# Side-chain changes in a nanobody against a Fido domain protein

The target was a Fido domain-containing protein from Acidimicrobiia.

Target sequence: MPTREVIYLELDDVLAIACEVLQLETDEILRVTDLGLADSAVARPRAGFGDEEFYPTIEAKAASLLFGLARNHAFIDGNKRIAVLATLQYLNSNGLDLDLAPVADAFRTVIRVASGDLPLEELTAWIRGRLRTLGSS

Starting nanobody, numbered sequentially along the chain: ELQLVESGGGLVQAGGSLTVSCAASGFSFEFFAMGWSRQAPGKERELVAYITISGSTRYEDTVKGRFTISRDNAKNTLYLQMNSLKPEDTAMYYCARLIFRNFKPLYWGQGTQVTVSG

Here is the predicted structure of the unmutated complex.
């Protein structure tokens, strides 16, 4: 039985999220965004060497995405919110959900990521504890 | 546990108005686009309105100008105000949580029946 392939976000997906968060049109987003930094963050879940992935589990991939977007300041504003929304979109596309309740605590965790106070491994564990399967309920 | 609980349906005369609402729990409501789908007897479920995380709205042509979708993130509640109702609006109305980019419903509730007599 073949393993299901991971569905990754692309740069355009994150730019669309940024347009919504910042309430800007596409041309405005392209003008004010560091596209190289945004693309670098979006590429993180695929990172590896040869056949080895740096982030082999779905929670490690989600953590690497959140970590990159929250820290690298690709956007003029809303980097933490964009990071959360992109991570939710990524997980939802892969049949998973992330329990962010209570939201204030989730954002305190993301603030620690952005400030350098939460290492990637701890973020991965935090995501793992909050992963849920998208059900039909 | 994720729950979407619709209410406010009922019987209304053609030309009348009705508001249906949806109480959401078990997820971070403010981070999701939300919508209303409806299913008339013998027909496929169709998305009739949605509202994005920023409050932007979109409507199916057959309801545009008559229906208004809104959300209250503080109360985790989604609304559909339906005016100038027609018999063809008779359907089960479902609150739906949507995937952000393509607005595909991932979850929906049990529905609330709207019946327009005319």
């Amino acid at each position: 039985m073949p393993t299901r392939e991971v569905i990754y976000l692309e740069l355009d997906d994150v730019l669309a999220i940024a347009c919504e968060v910042l309430q800007l049109e596409t041309d405005e987003i392209l003008r004010v965004t560091d596209l190289g930094l945004a693309d670098s963050a979006v590429a993180r879940p695929r990172a590896g060497f040869g056949d080895e992935e740096f982030y082999p589990t779905i929670e490690a991939k989600a953590a690497s995405l959140l970590f990159g977007l929250a820290r690298n300041h690709a956007f003029i504003d809303g980097n933490k919110r964009i990071a959360v929304l992109a991570t939710l979109q990524y997980l939802n596309s892969n049949g998973l959900d992330l329990d962010l309740a209570p939201v204030a605590d989730a954002f305190r965790t993301v603030i620690r990521v952005a400030s350098g106070d939460l290492p990637l491994e701890e973020l991965t564990a935090w995501i793992r504890g909050r992963l849920r399967t998208l059900g039909s309920s | 546990e994720l729950q979407l609980v619709e209410s406010g349906g009922g019987l209304v005369q053609a030309g009348g108005s009705l508001t249906v609402s949806c109480a959401a729990s078990g997820f971070s409501f403010e981070f999701f686009a939300m919508g209303w789908s409806r299913q008339a007897p013998g027909k496929e479920r169709e998305l009739v309105a949605y509202i994005t995380i920023s409050g932007s709205t979109r409507y199916e042509d057959t309801v545009k100008g008559r229906f208004t979708i809104s959300r209250d993130n503080a109360k985790n509640t989604l609304y559909l105000q339906m005016n100038s109702l027609k018999p063809e609006d008779t359907a089960m109305y479902y609150c739906a949580r949507l995937i952000f980019r393509n607005f595909k419903p991932l979850y929906w509730g049990q529905g609330t029946q709207v019946t327009v007599s005319g």

All structures here were computed, so every effect on binding is a prediction rather than a measurement.

## F100I

The CDR3 change F100I is expected to hurt binding. In the starting design, which served as the first template, F100 lay against target I17 and E20, and its backbone hydrogen-bonded to target Q89. The variant could not be placed reliably on the target. Isoleucine is shorter and branches close to the backbone, so it may have reached this helix poorly. The template kept F100.

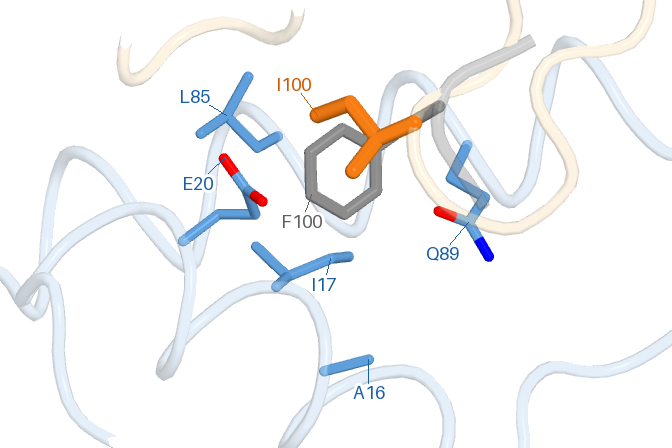
F100I beside target I17, E20 and Q89, with the old side chain in gray, the new one in orange and target residues in blue. Throughout, dashed lines are the polar contacts of just the one model drawn; the description keeps to bonds found in a majority of the models.

## E30L and S54H

With E30L in CDR1 and S54H in CDR2, the nanobody is expected to be a weaker binder. E30 had only grazed target R81 and V103, whereas S54 hydrogen-bonded to target E20 through both side chain and backbone. No dependable binding mode emerged. A bulky histidine plausibly disturbed the bonding around E20, although the pair did not isolate that effect. Neither change was kept.

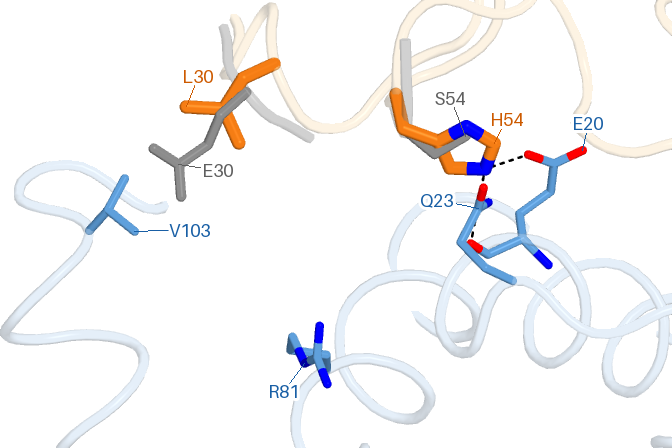
S54H and E30L with target E20, Q23, R81 and V103.

## F32I and R101W

Combining F32I in CDR1 with R101W in CDR3 is expected to hurt. F32 had rested on target L88, and R101 had formed a salt bridge with target D13. The variant gave up an aromatic ring at one site and traded a positive charge for a large ring at the other. Its placement was uncertain, and either change could have been responsible. The template stayed as it was.

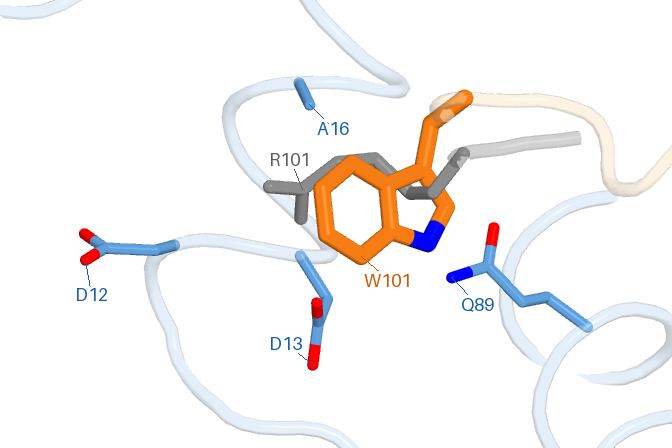
R101W with target D12, D13, A16 and Q89.

## F32Y

F32Y is expected to help binding. Where phenylalanine had touched target L88, tyrosine made a hydrogen bond to D97 on a target strand. Its added hydroxyl suits a spot where a nonpolar surface borders a carboxylate. That gain apparently outweighed the loss of the backbone bond from F100 to target Q89 and of the contact between L106 and target N92. This variant became the template.

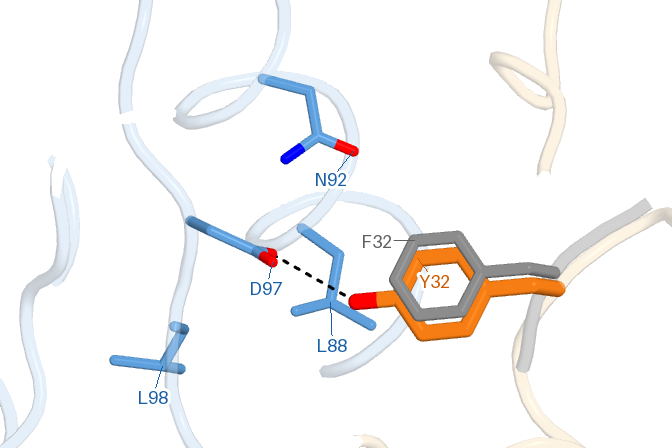
F32Y with target L88, N92, D97 and L98.

## F31I and I53R

The variant carrying F31I and I53R is expected to be a much weaker binder. F31 in CDR1 had occupied a hydrophobic patch formed by target L85, L88, L100, V103 and F107, while I53 in CDR2 lay against target E20 and L85. No trustworthy complex was obtained. Isoleucine may have underfilled the patch, or arginine may have brought charge too near L85. Both changes were dropped.

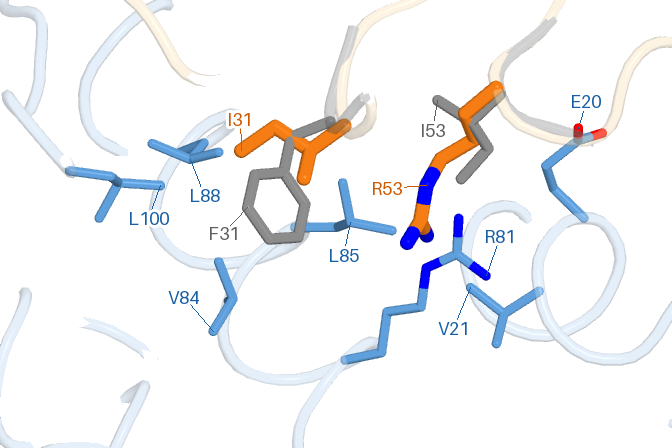
F31I and I53R, laid onto the template's pose, with target E20, L85, L88 and L100.

## S28R and R101Y

Together, S28R and R101Y are expected to hurt greatly. S28 in CDR1 had been at the fringe of target L100, A101 and V103, nonpolar neighbors that offer little to an arginine. Tyrosine at binder position 101 could not preserve the salt bridge with target D13. The variant's orientation was unresolved, leaving the cause open, and the template was retained.

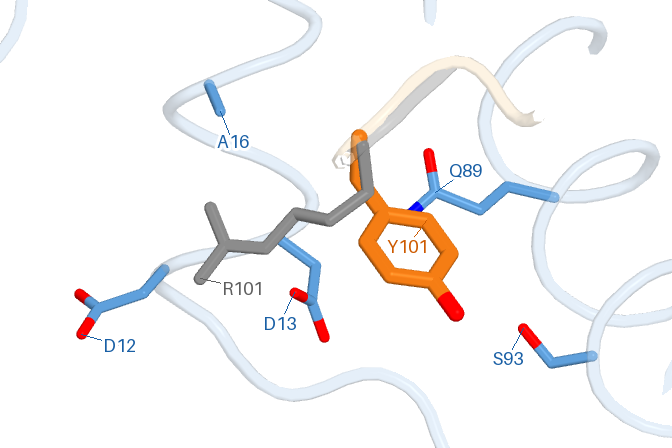
R101Y, laid onto the template's pose, with target D13, A16, Q89 and S93.

## R101A

R101A is expected to leave binding about the same. The salt bridge and packing with target D13 disappeared, but the backbone of A101 hydrogen-bonded to target Q89. Binder I99 and L106 also gained contacts with target Q89 and N92, respectively, which may have compensated.

The salt bridge therefore seemed dispensable. By inference, the pairs containing R101W and R101Y suffered from aromatic bulk or from their other change. The template kept R101.

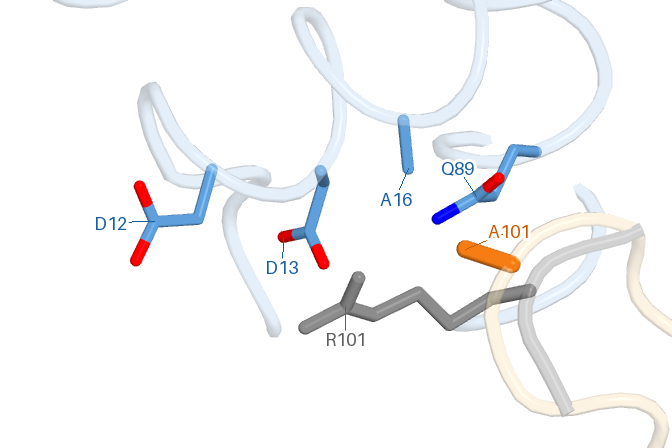
R101A with target D12, D13, A16 and Q89.

## S56R and F100M

S56R in CDR2 and F100M in CDR3 are expected to give a much stronger binder. S56 had scarcely reached target Q23. The longer arginine formed salt bridges with target E20 and E25 and hydrogen-bonded to the backbone of target L24, matching the acidic surface where a helix gives way to a loop. M100 preserved phenylalanine's contacts with target I17 and E20.

Elsewhere, S54 lost a hydrogen bond to target Q23 but settled against target E20, and R101 met target Q89. The new contacts suggested R56 as the main contributor, though neither change was tested alone. Both entered the template.

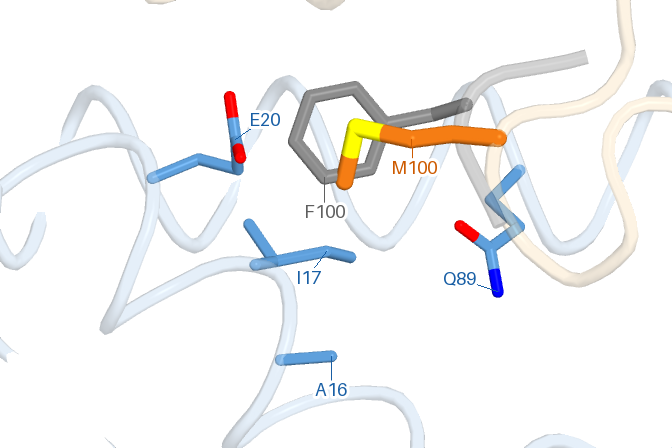
F100M with target A16, I17, E20 and Q89.

## M100A

On its own, M100A is expected to hurt severely. Methionine had lain across target I17 and E20, whereas alanine only brushed target Q89, and R101 no longer packed against that glutamine. Taken with F100I, this suggested that binder position 100 needed a nonpolar side chain long enough to cover the helix surface. M100 stayed.

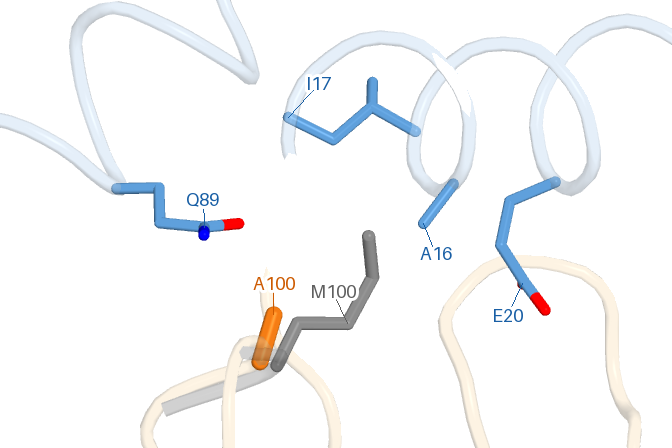
M100A with target A16, I17, E20 and Q89.

## I53E and S54R

The neighboring changes I53E and S54R are expected to produce a far weaker binder. I53 had contacted target E20 and L85, and S54 had hydrogen-bonded to E20. The variant found no convincing position on the target. Glutamate may have been repelled by E20, and arginine, despite its complementary charge, may have been too large for the serine's place. Neither was carried forward.

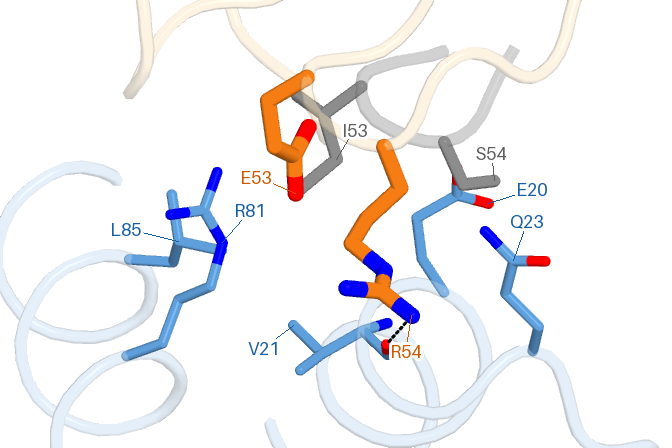
S54R and I53E with target E20, Q23, R81 and L85.

## I53W and R101N

Pairing I53W with R101N is expected to hurt substantially. W53 still touched target E20 and L85, while N101 hydrogen-bonded to target S93 in place of arginine's contacts with target Y8, D13 and Q89. In CDR2, S54 lost its backbone bond to target E20, and R56 lost its links to target L24 and E25. Gains elsewhere, including F31 against target V84, did not compensate.

Since an earlier template had tolerated R101A, a reasonable inference was that tryptophan displaced CDR2, although asparagine may have contributed. The template was unchanged.

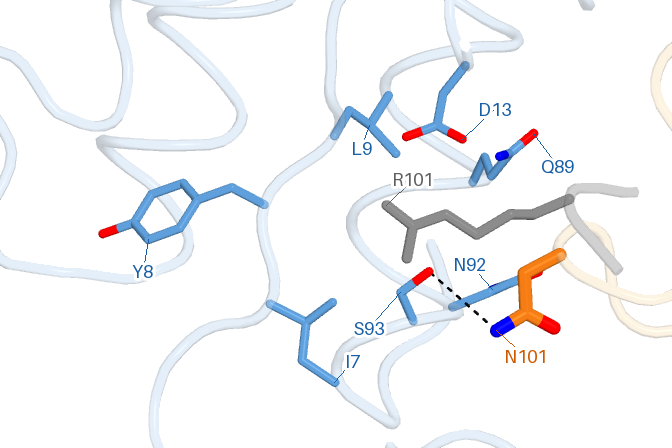
R101N with target Y8, D13, Q89 and S93.

## R56S and M100A

A nanobody with R56S and M100A is expected to be a much weaker binder. These changes removed the side chains that had paired with target E20 and E25 and covered target I17, and the modeled arrangement was unreliable. Because M100A alone had carried a large predicted penalty, this variant could not establish the worth of R56. The template kept R56 and M100.

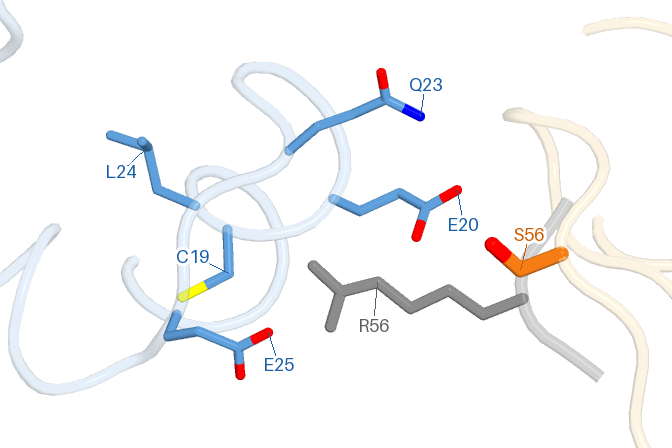
R56S with target E20, Q23, L24 and E25.

## S28V and Y107H

S28V in CDR1 and Y107H in CDR3 are together expected to help. Valine made a nonpolar contact with target V103, which serine had only skimmed. H107 stayed against target L134 but lacked tyrosine's packing and hydrogen bond with target G135. Meanwhile F31 lost contact with target V103, Y32 gained contact with target L88, and the R101 backbone bonded to target Q89.

Valine's fit at the edge of the hydrophobic patch offered a plausible explanation, but the two effects were not separated. This variant became the template.

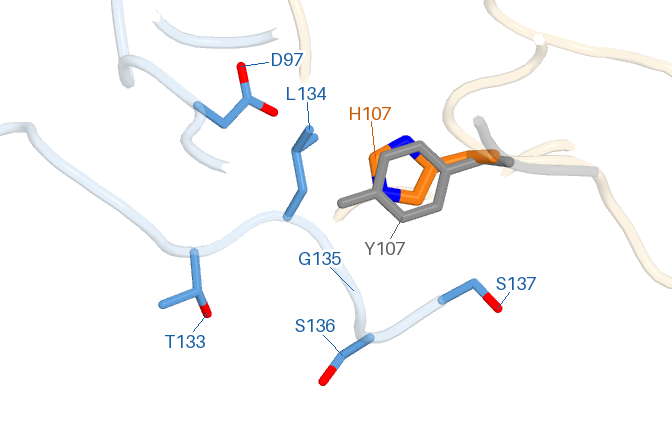
Y107H with target D97, L134, G135 and S136.

## Y32R and I53V

Y32R with I53V is expected to hurt badly. Y32 had both leaned on target L88 and hydrogen-bonded to target D97, while I53 met target E20 through packing and a backbone bond. How the variant would sit remained unclear. Arginine could in principle pair with D97 but lacks tyrosine's ring, and valine offers less surface than isoleucine. Either loss could have mattered, and both changes were discarded.

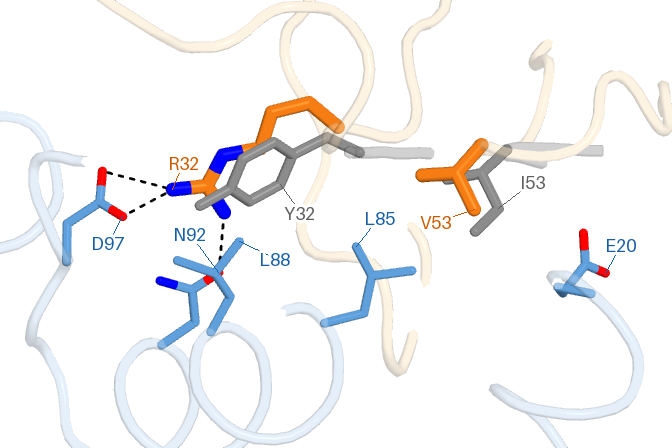
Y32R and I53V with target E20, L85, L88 and D97.

## L106D

The CDR3 change L106D is expected to make little difference. Leucine had touched target N92 and L134, and aspartate retained only L134. H107 lost its contact with target L134, while Y32 and M100 gained contacts with target N92 and A16, respectively. These shifts may have balanced out, and the template kept L106.

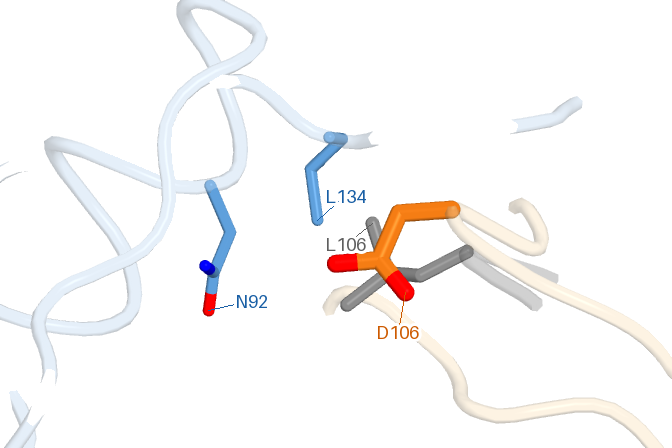
L106D with target N92 and L134.

## The final design

The best design overall carried S28V, F32Y, S56R, F100M and Y107H. It is expected to be a much stronger binder than the starting nanobody, and its interface was modeled with confidence.

Final sequence: ELQLVESGGGLVQAGGSLTVSCAASGFVFEFYAMGWSRQAPGKERELVAYITISGRTRYEDTVKGRFTISRDNAKNTLYLQMNSLKPEDTAMYYCARLIMRNFKPLHWGQGTQVTVSG

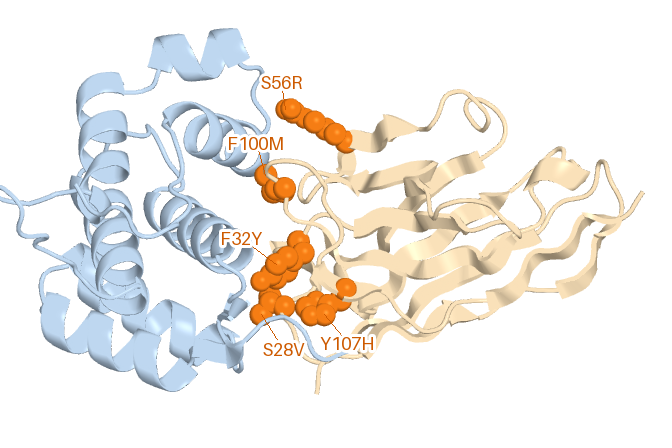
The whole final complex, with the target in pale blue, the binder in pale orange and the side chains that differ from the start as orange spheres.

## What this target wants from a binder

Around target E20, the predictions favor small hydroxyl-bearing side chains at binder positions 52 and 54, isoleucine between them, and an arginine at 56 that also reaches target E25. They favor a long nonpolar residue such as methionine at binder position 100 to cover target I17. Along the hydrophobic patch, they favor binder F31 at the center, V28 beside target V103, and Y32 spanning target L88 and D97. Binder R97 also formed a salt bridge with that aspartate, though it was never varied.

Binder positions 101 and 106 appeared more forgiving, accepting alanine and aspartate, respectively. The clearest thing to avoid is a short or beta-branched residue at binder position 100. On the less direct evidence of paired changes, the predictions also disfavor removing the aromatic rings at binder positions 31 and 32, placing one at 101, or adding bulk or charge at 53 and 54.